# Designing a minibinder for a Paracoccaceae sulfurtransferase

Target sulfurtransferase: MFGFLRRSGRAIPEIEASDAIEMSRTGSLVLIDVREDGEVKETGRAKGALHIPLGALKKYADPESPHHLHELGAAPAIAVYCVVGGRAENAAKMLRQMGYEEVYNLVGLKQWLAAGGELEG

Starting binder: MKEEIKKYIKKFKKDLEKLAKIIEKFNEEARKAFLDSLKRLKKRLNKIIKKLEKAKSDEDLEDVFEDLGDFYNQLEYRSKNVMKEAKKQ

All structures and binding outcomes here are computed rather than measured.

## D70F and N81A

The binder's D70 rests against target G9 and hydrogen-bonds to the R10 backbone, while its N81 hydrogen-bonds to target K58, D62 and E64. Does binding get worse or better with D70F and N81A?

Far worse, the prediction says. The candidate cannot be placed reliably on the target. Losing those polar contacts is a plausible cause, though neither change can be blamed alone.

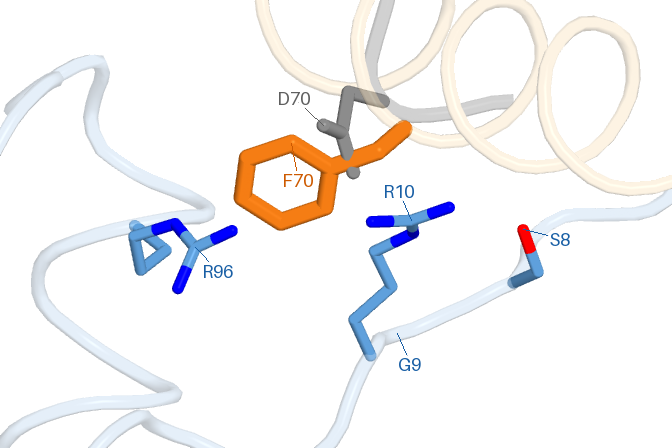
D70F, with the old side chain gray, the new one orange, and target S8, G9, R10 and R96 blue. These views use one predicted model apiece and draw its polar contacts as dashes; the text counts only contacts that most of the models share.

## R40H and Y72W

Binder R40 grazes target P63, and binder Y72 leans on target L5. Suppose R40H and Y72W were present: would this be a poorer binder?

Yes, a poorer one is predicted. H40 has no lasting contact, while W72 reaches target L5 and R7. Binder Y8 trades contact with target F4 for a bond to the L5 backbone. These mixed shifts leave the decline unexplained.

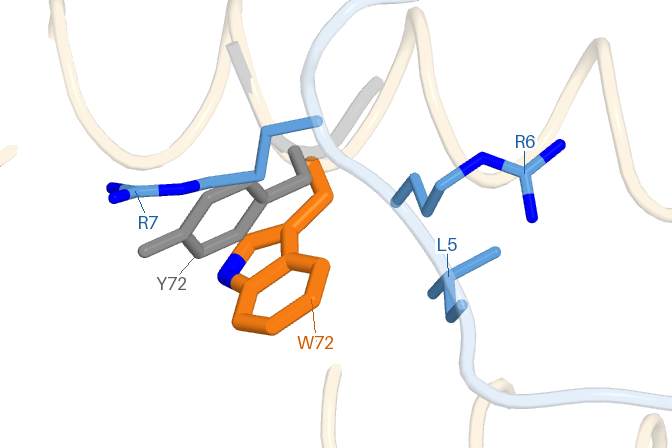
Y72W beside target L5, R6 and R7.

## D70N and N81G

Return to binder D70, at the target's R10 backbone, and binder N81, at target K58, D62 and E64. Can you tell me whether D70N with N81G improves affinity?

No, predicted affinity drops sharply, and no dependable binding arrangement emerges. Asparagine keeps aspartate's shape without its charge, while glycine removes a side chain and may loosen helix 3. Either could matter.

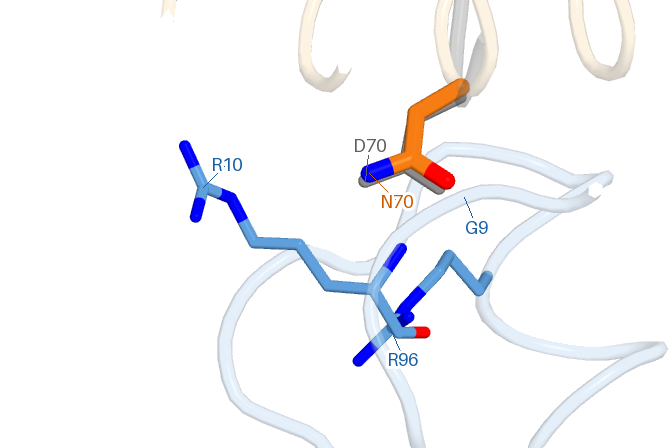
D70N near target G9, R10 and R96.

## E4F and N81S

Binder E4 only brushes target F4, while binder N81 bonds to target K58, D62 and E64. How does a candidate with E4F and N81S compare with the working design?

It is predicted to bind more weakly. The new phenylalanine finds no stable partner, and S81 bonds only to target E64, perhaps because serine is too short to span the site.

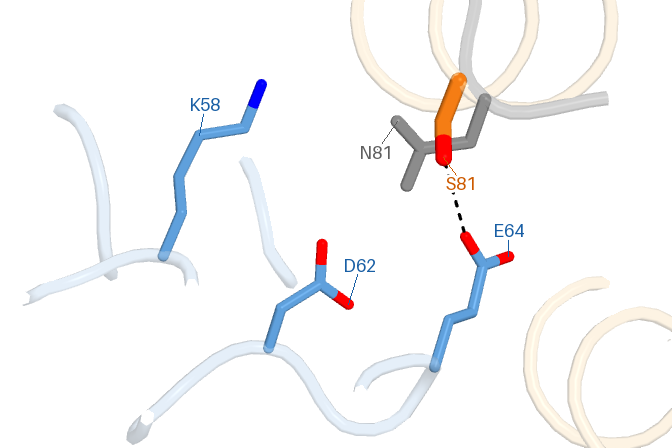
N81S with target K58, D62 and E64.

## S37Y and Y77G

Binder S37 hydrogen-bonds to target E64. Binder Y77 lies against target K58, D62, Q97 and M98, hydrogen-bonding to D62. Do S37Y and Y77G bring stronger binding?

No, modelled binding weakens greatly, and the binder's placement becomes uncertain. Glycine presumably empties the space the ring fills, while tyrosine at 37 may crowd the target's loop.

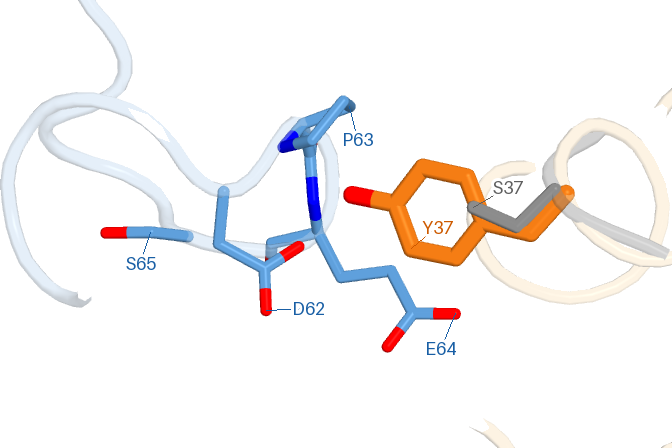
S37Y, laid onto the earlier design's pose, near target D62, P63, E64 and S65.

## F12Y and D67N

Binder F12 touches target L5, and binder D67 forms a salt bridge with target R10. Is binding worse or better with F12Y and D67N?

Worse, by prediction. Y12 loses hold of L5, N67 hardly reaches R10, and binder D63 loses its backbone hydrogen bond to R10. Removing a negative charge probably loosens the grip on this arginine, though the added hydroxyl may contribute.

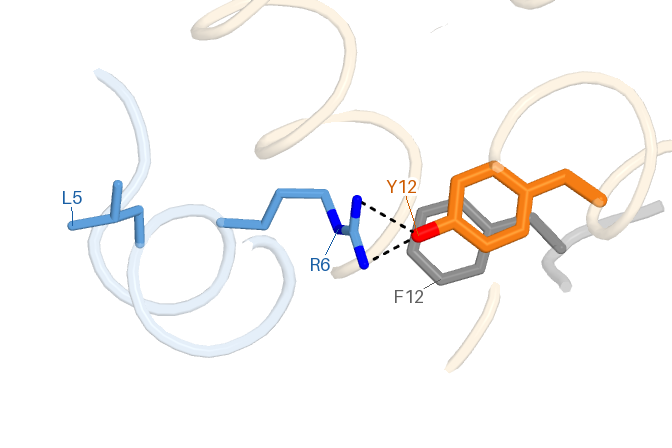
F12Y beside target L5 and R6.

## A33V and R78K

Binder A33 skims target E64. Binder R78 forms salt bridges with target D62 and E64, and touches M98, bonding to its backbone. With A33V and R78K, would the binder be poorer?

No, it is predicted to be about as good, so the starting design stays. K78 keeps only the E64 bridge, while V33 settles against E64. The retained charge may suffice, or valine may offset a loss.

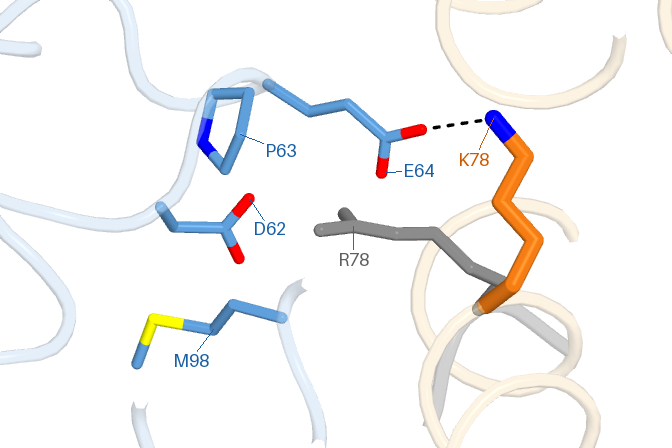
R78K among target D62, P63, E64 and M98.

## Y8R and F34K

Binder Y8 contacts target F4 and L5, and binder F34 lies against target E64. Would you say Y8R and F34K improve affinity?

Yes, predicted affinity improves, and this becomes the working design. K34 forms a salt bridge with target E64, while binder R8 merely grazes target L5. Binder N81 gives up its bonds to target D62 and E64. Lysine likely suits the acidic loop better than an aromatic ring does, but its share of the gain is not isolated.

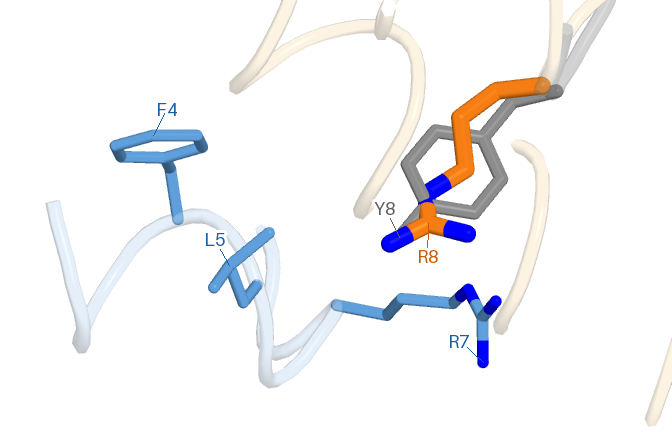
Y8R near target F4, L5 and R7.

## R44K and Y77E

Binder R44 pairs with target E101 and bonds to the G99 backbone, while binder Y77 touches target D62, Q97 and M98. How would you describe binding after R44K and Y77E?

It is computed to be weaker than the working design's. K44 keeps the salt bridge but loses the backbone bond. E77 pairs with target K58 and still touches Q97, but leaves M98 and sits near the acidic D62. Repulsion and lost contact may outweigh the new attraction.

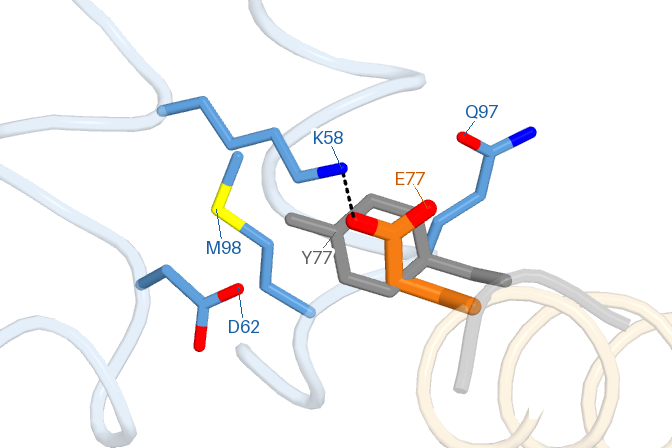
Y77E with target K58, D62, Q97 and M98.

## A33V and E66P

Binder A33 scarcely meets target E64, while binder E66 lies along target R10 and forms a salt bridge with it. Do A33V and E66P strengthen binding?

Yes, stronger binding is predicted, and both changes join the working design. V33 fits against E64, and P66 touches R10 without the bridge. Elsewhere, binder E4 and R8 engage target R6, and binder K47 pairs with target E101. Proline usually strains a helix, but here it may adjust the fit. Since A33V gives no net gain alongside R78K, the credit remains uncertain.

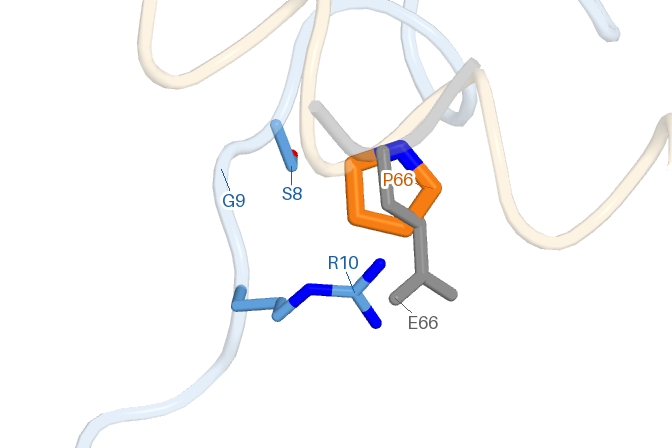
E66P beside target S8, G9 and R10.

## D67E and D70H

Binder D67 pairs with target R10. Binder D70 holds target G9 and the R10 backbone, and now forms a salt bridge with R96. Do D67E and D70H make binding worse or better?

Much worse, in the prediction. The binder shifts, E67 loses R10, and H70 only rests against R96. Glutamate keeps the charge, so reach may matter at 67, while histidine probably cannot replace an acid between arginines.

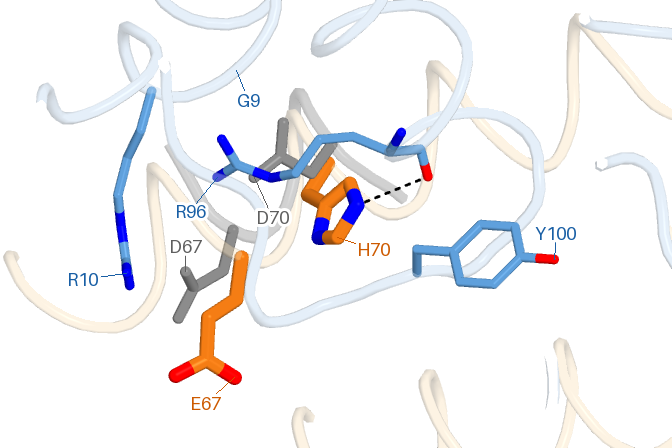
D70H and D67E near target G9, R10, R96 and Y100.

## E62R and R78L

Binder E62 pairs with target R6, and binder R78 engages target D62, E64 and the M98 backbone. Suppose we have E62R and R78L: is the binder poorer?

Yes, it is predicted to be far poorer. The binder moves, R62 has no steady partner, and L78 just brushes target E64. Each change removes a complementary charge, which likely explains the fall.

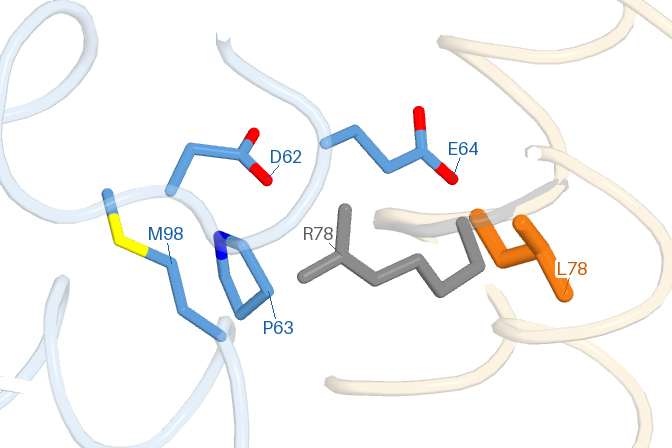
R78L among target D62, P63, E64 and M98.

## D70N and Y77R

Binder D70 contacts target G9, R10 and R96, while binder Y77 nestles among target K58, D62, Q97 and M98. Could you tell me whether D70N and Y77R improve affinity?

No, computed affinity falls steeply, leaving no trustworthy structure to inspect. The lost charge at 70 may matter, as may replacing a broad ring with a flexible cation near target K58.

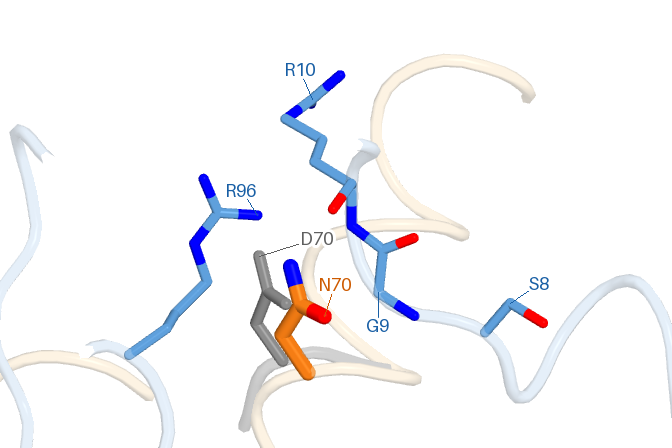
D70N, laid onto the earlier design's pose, with target S8, G9, R10 and R96.

## R44Y and D70N

Binder R44 holds target G99 and E101, and binder D70 links target G9, R10 and R96. How does the candidate with R44Y and D70N compare?

It is expected to bind far more weakly. In a shifted arrangement, Y44 makes no lasting contact, and N70 keeps the R10 backbone bond but loses R96. Both positions forfeit salt bridges, suggesting that charge matters at one or both.

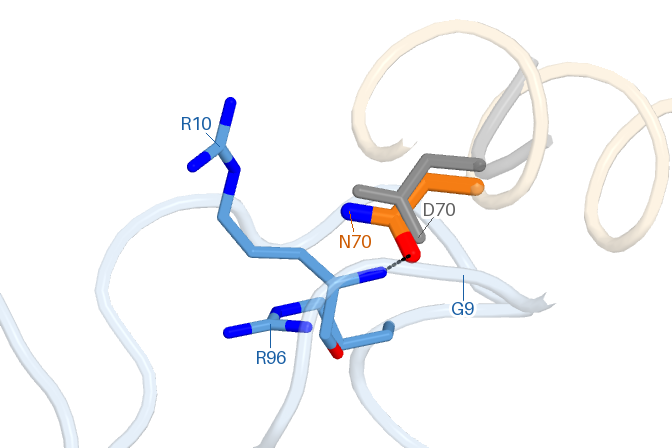
D70N beside target G9, R10 and R96.

## Y77D and R78Y

Together, binder Y77 and R78 cover target K58, D62, E64, Q97 and M98. Does stronger binding follow from Y77D and R78Y?

No, predicted binding weakens severely. The binder is displaced, with D77 just reaching Q97 and Y78 skimming E64. Adding an acid and removing a base probably suits the target's acidic loop poorly.

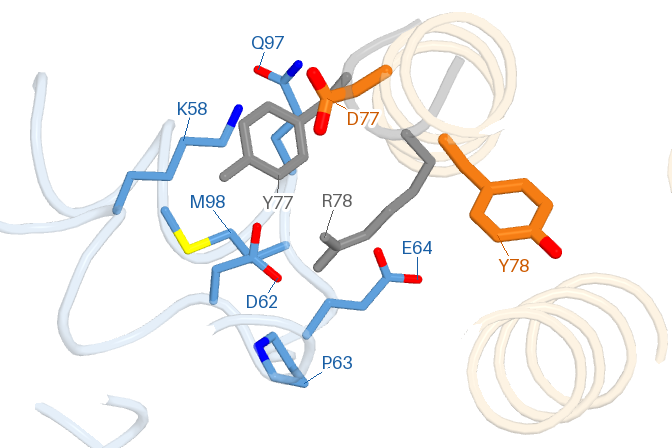
Y77D and R78Y with target K58, D62, P63, E64, Q97 and M98.

## K25N and F65L

Binder K25 has no regular target contact, and binder F65 leans on target R6. Is binding worse or better with K25N and F65L?

Most likely neither, according to the prediction, so the working design stays. N25 remains unengaged. Binder L65, L68 and Y72 meet target F4, L5 and R6 respectively, while binder E4 and R8 release R6. Gains and losses may cancel.

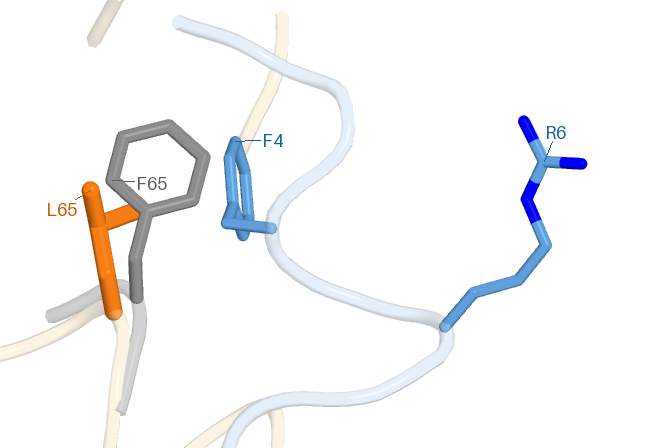
F65L near target F4 and R6.

## What this target wants from a binder

The best design carries Y8R, A33V, F34K and E66P. It is predicted to bind far better than the start, with a confidently modelled interface.

Final binder: MKEEIKKRIKKFKKDLEKLAKIIEKFNEEARKVKLDSLKRLKKRLNKIIKKLEKAKSDEDLEDVFPDLGDFYNQLEYRSKNVMKEAKKQ

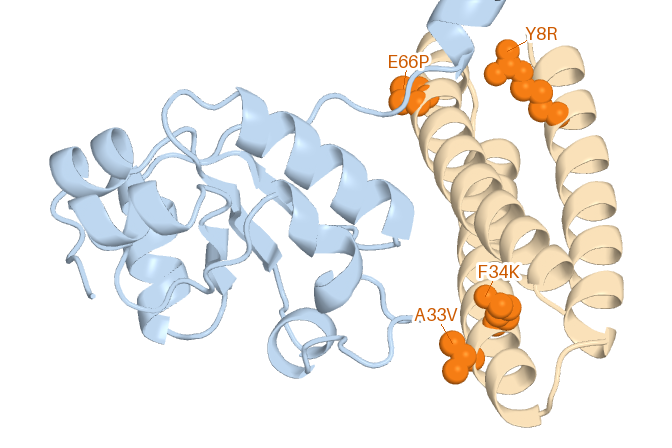
The final complex, with the target pale blue, the binder pale orange and side chains that differ from the start as orange spheres.

The predictions favor matched charges along binder helices 2 and 3, although paired changes make each position's role an inference. Binder acids E62, D63, D67 and D70 meet the target's arginines R6, R10 and R96. Binder K34 and R78 face the target's acidic D62–E64 loop, supported by compact V33 and S37, while binder R44 and K47 pair with target E101. At binder position 77, tyrosine supplies both a broad ring and a hydrogen bond.

Binder position 66 can do without its acid, and lysine at 78 and leucine at 65 appear tolerable. The predictions argue against replacing binder D67, D70, R44 or Y77, or removing the positive charge at 78.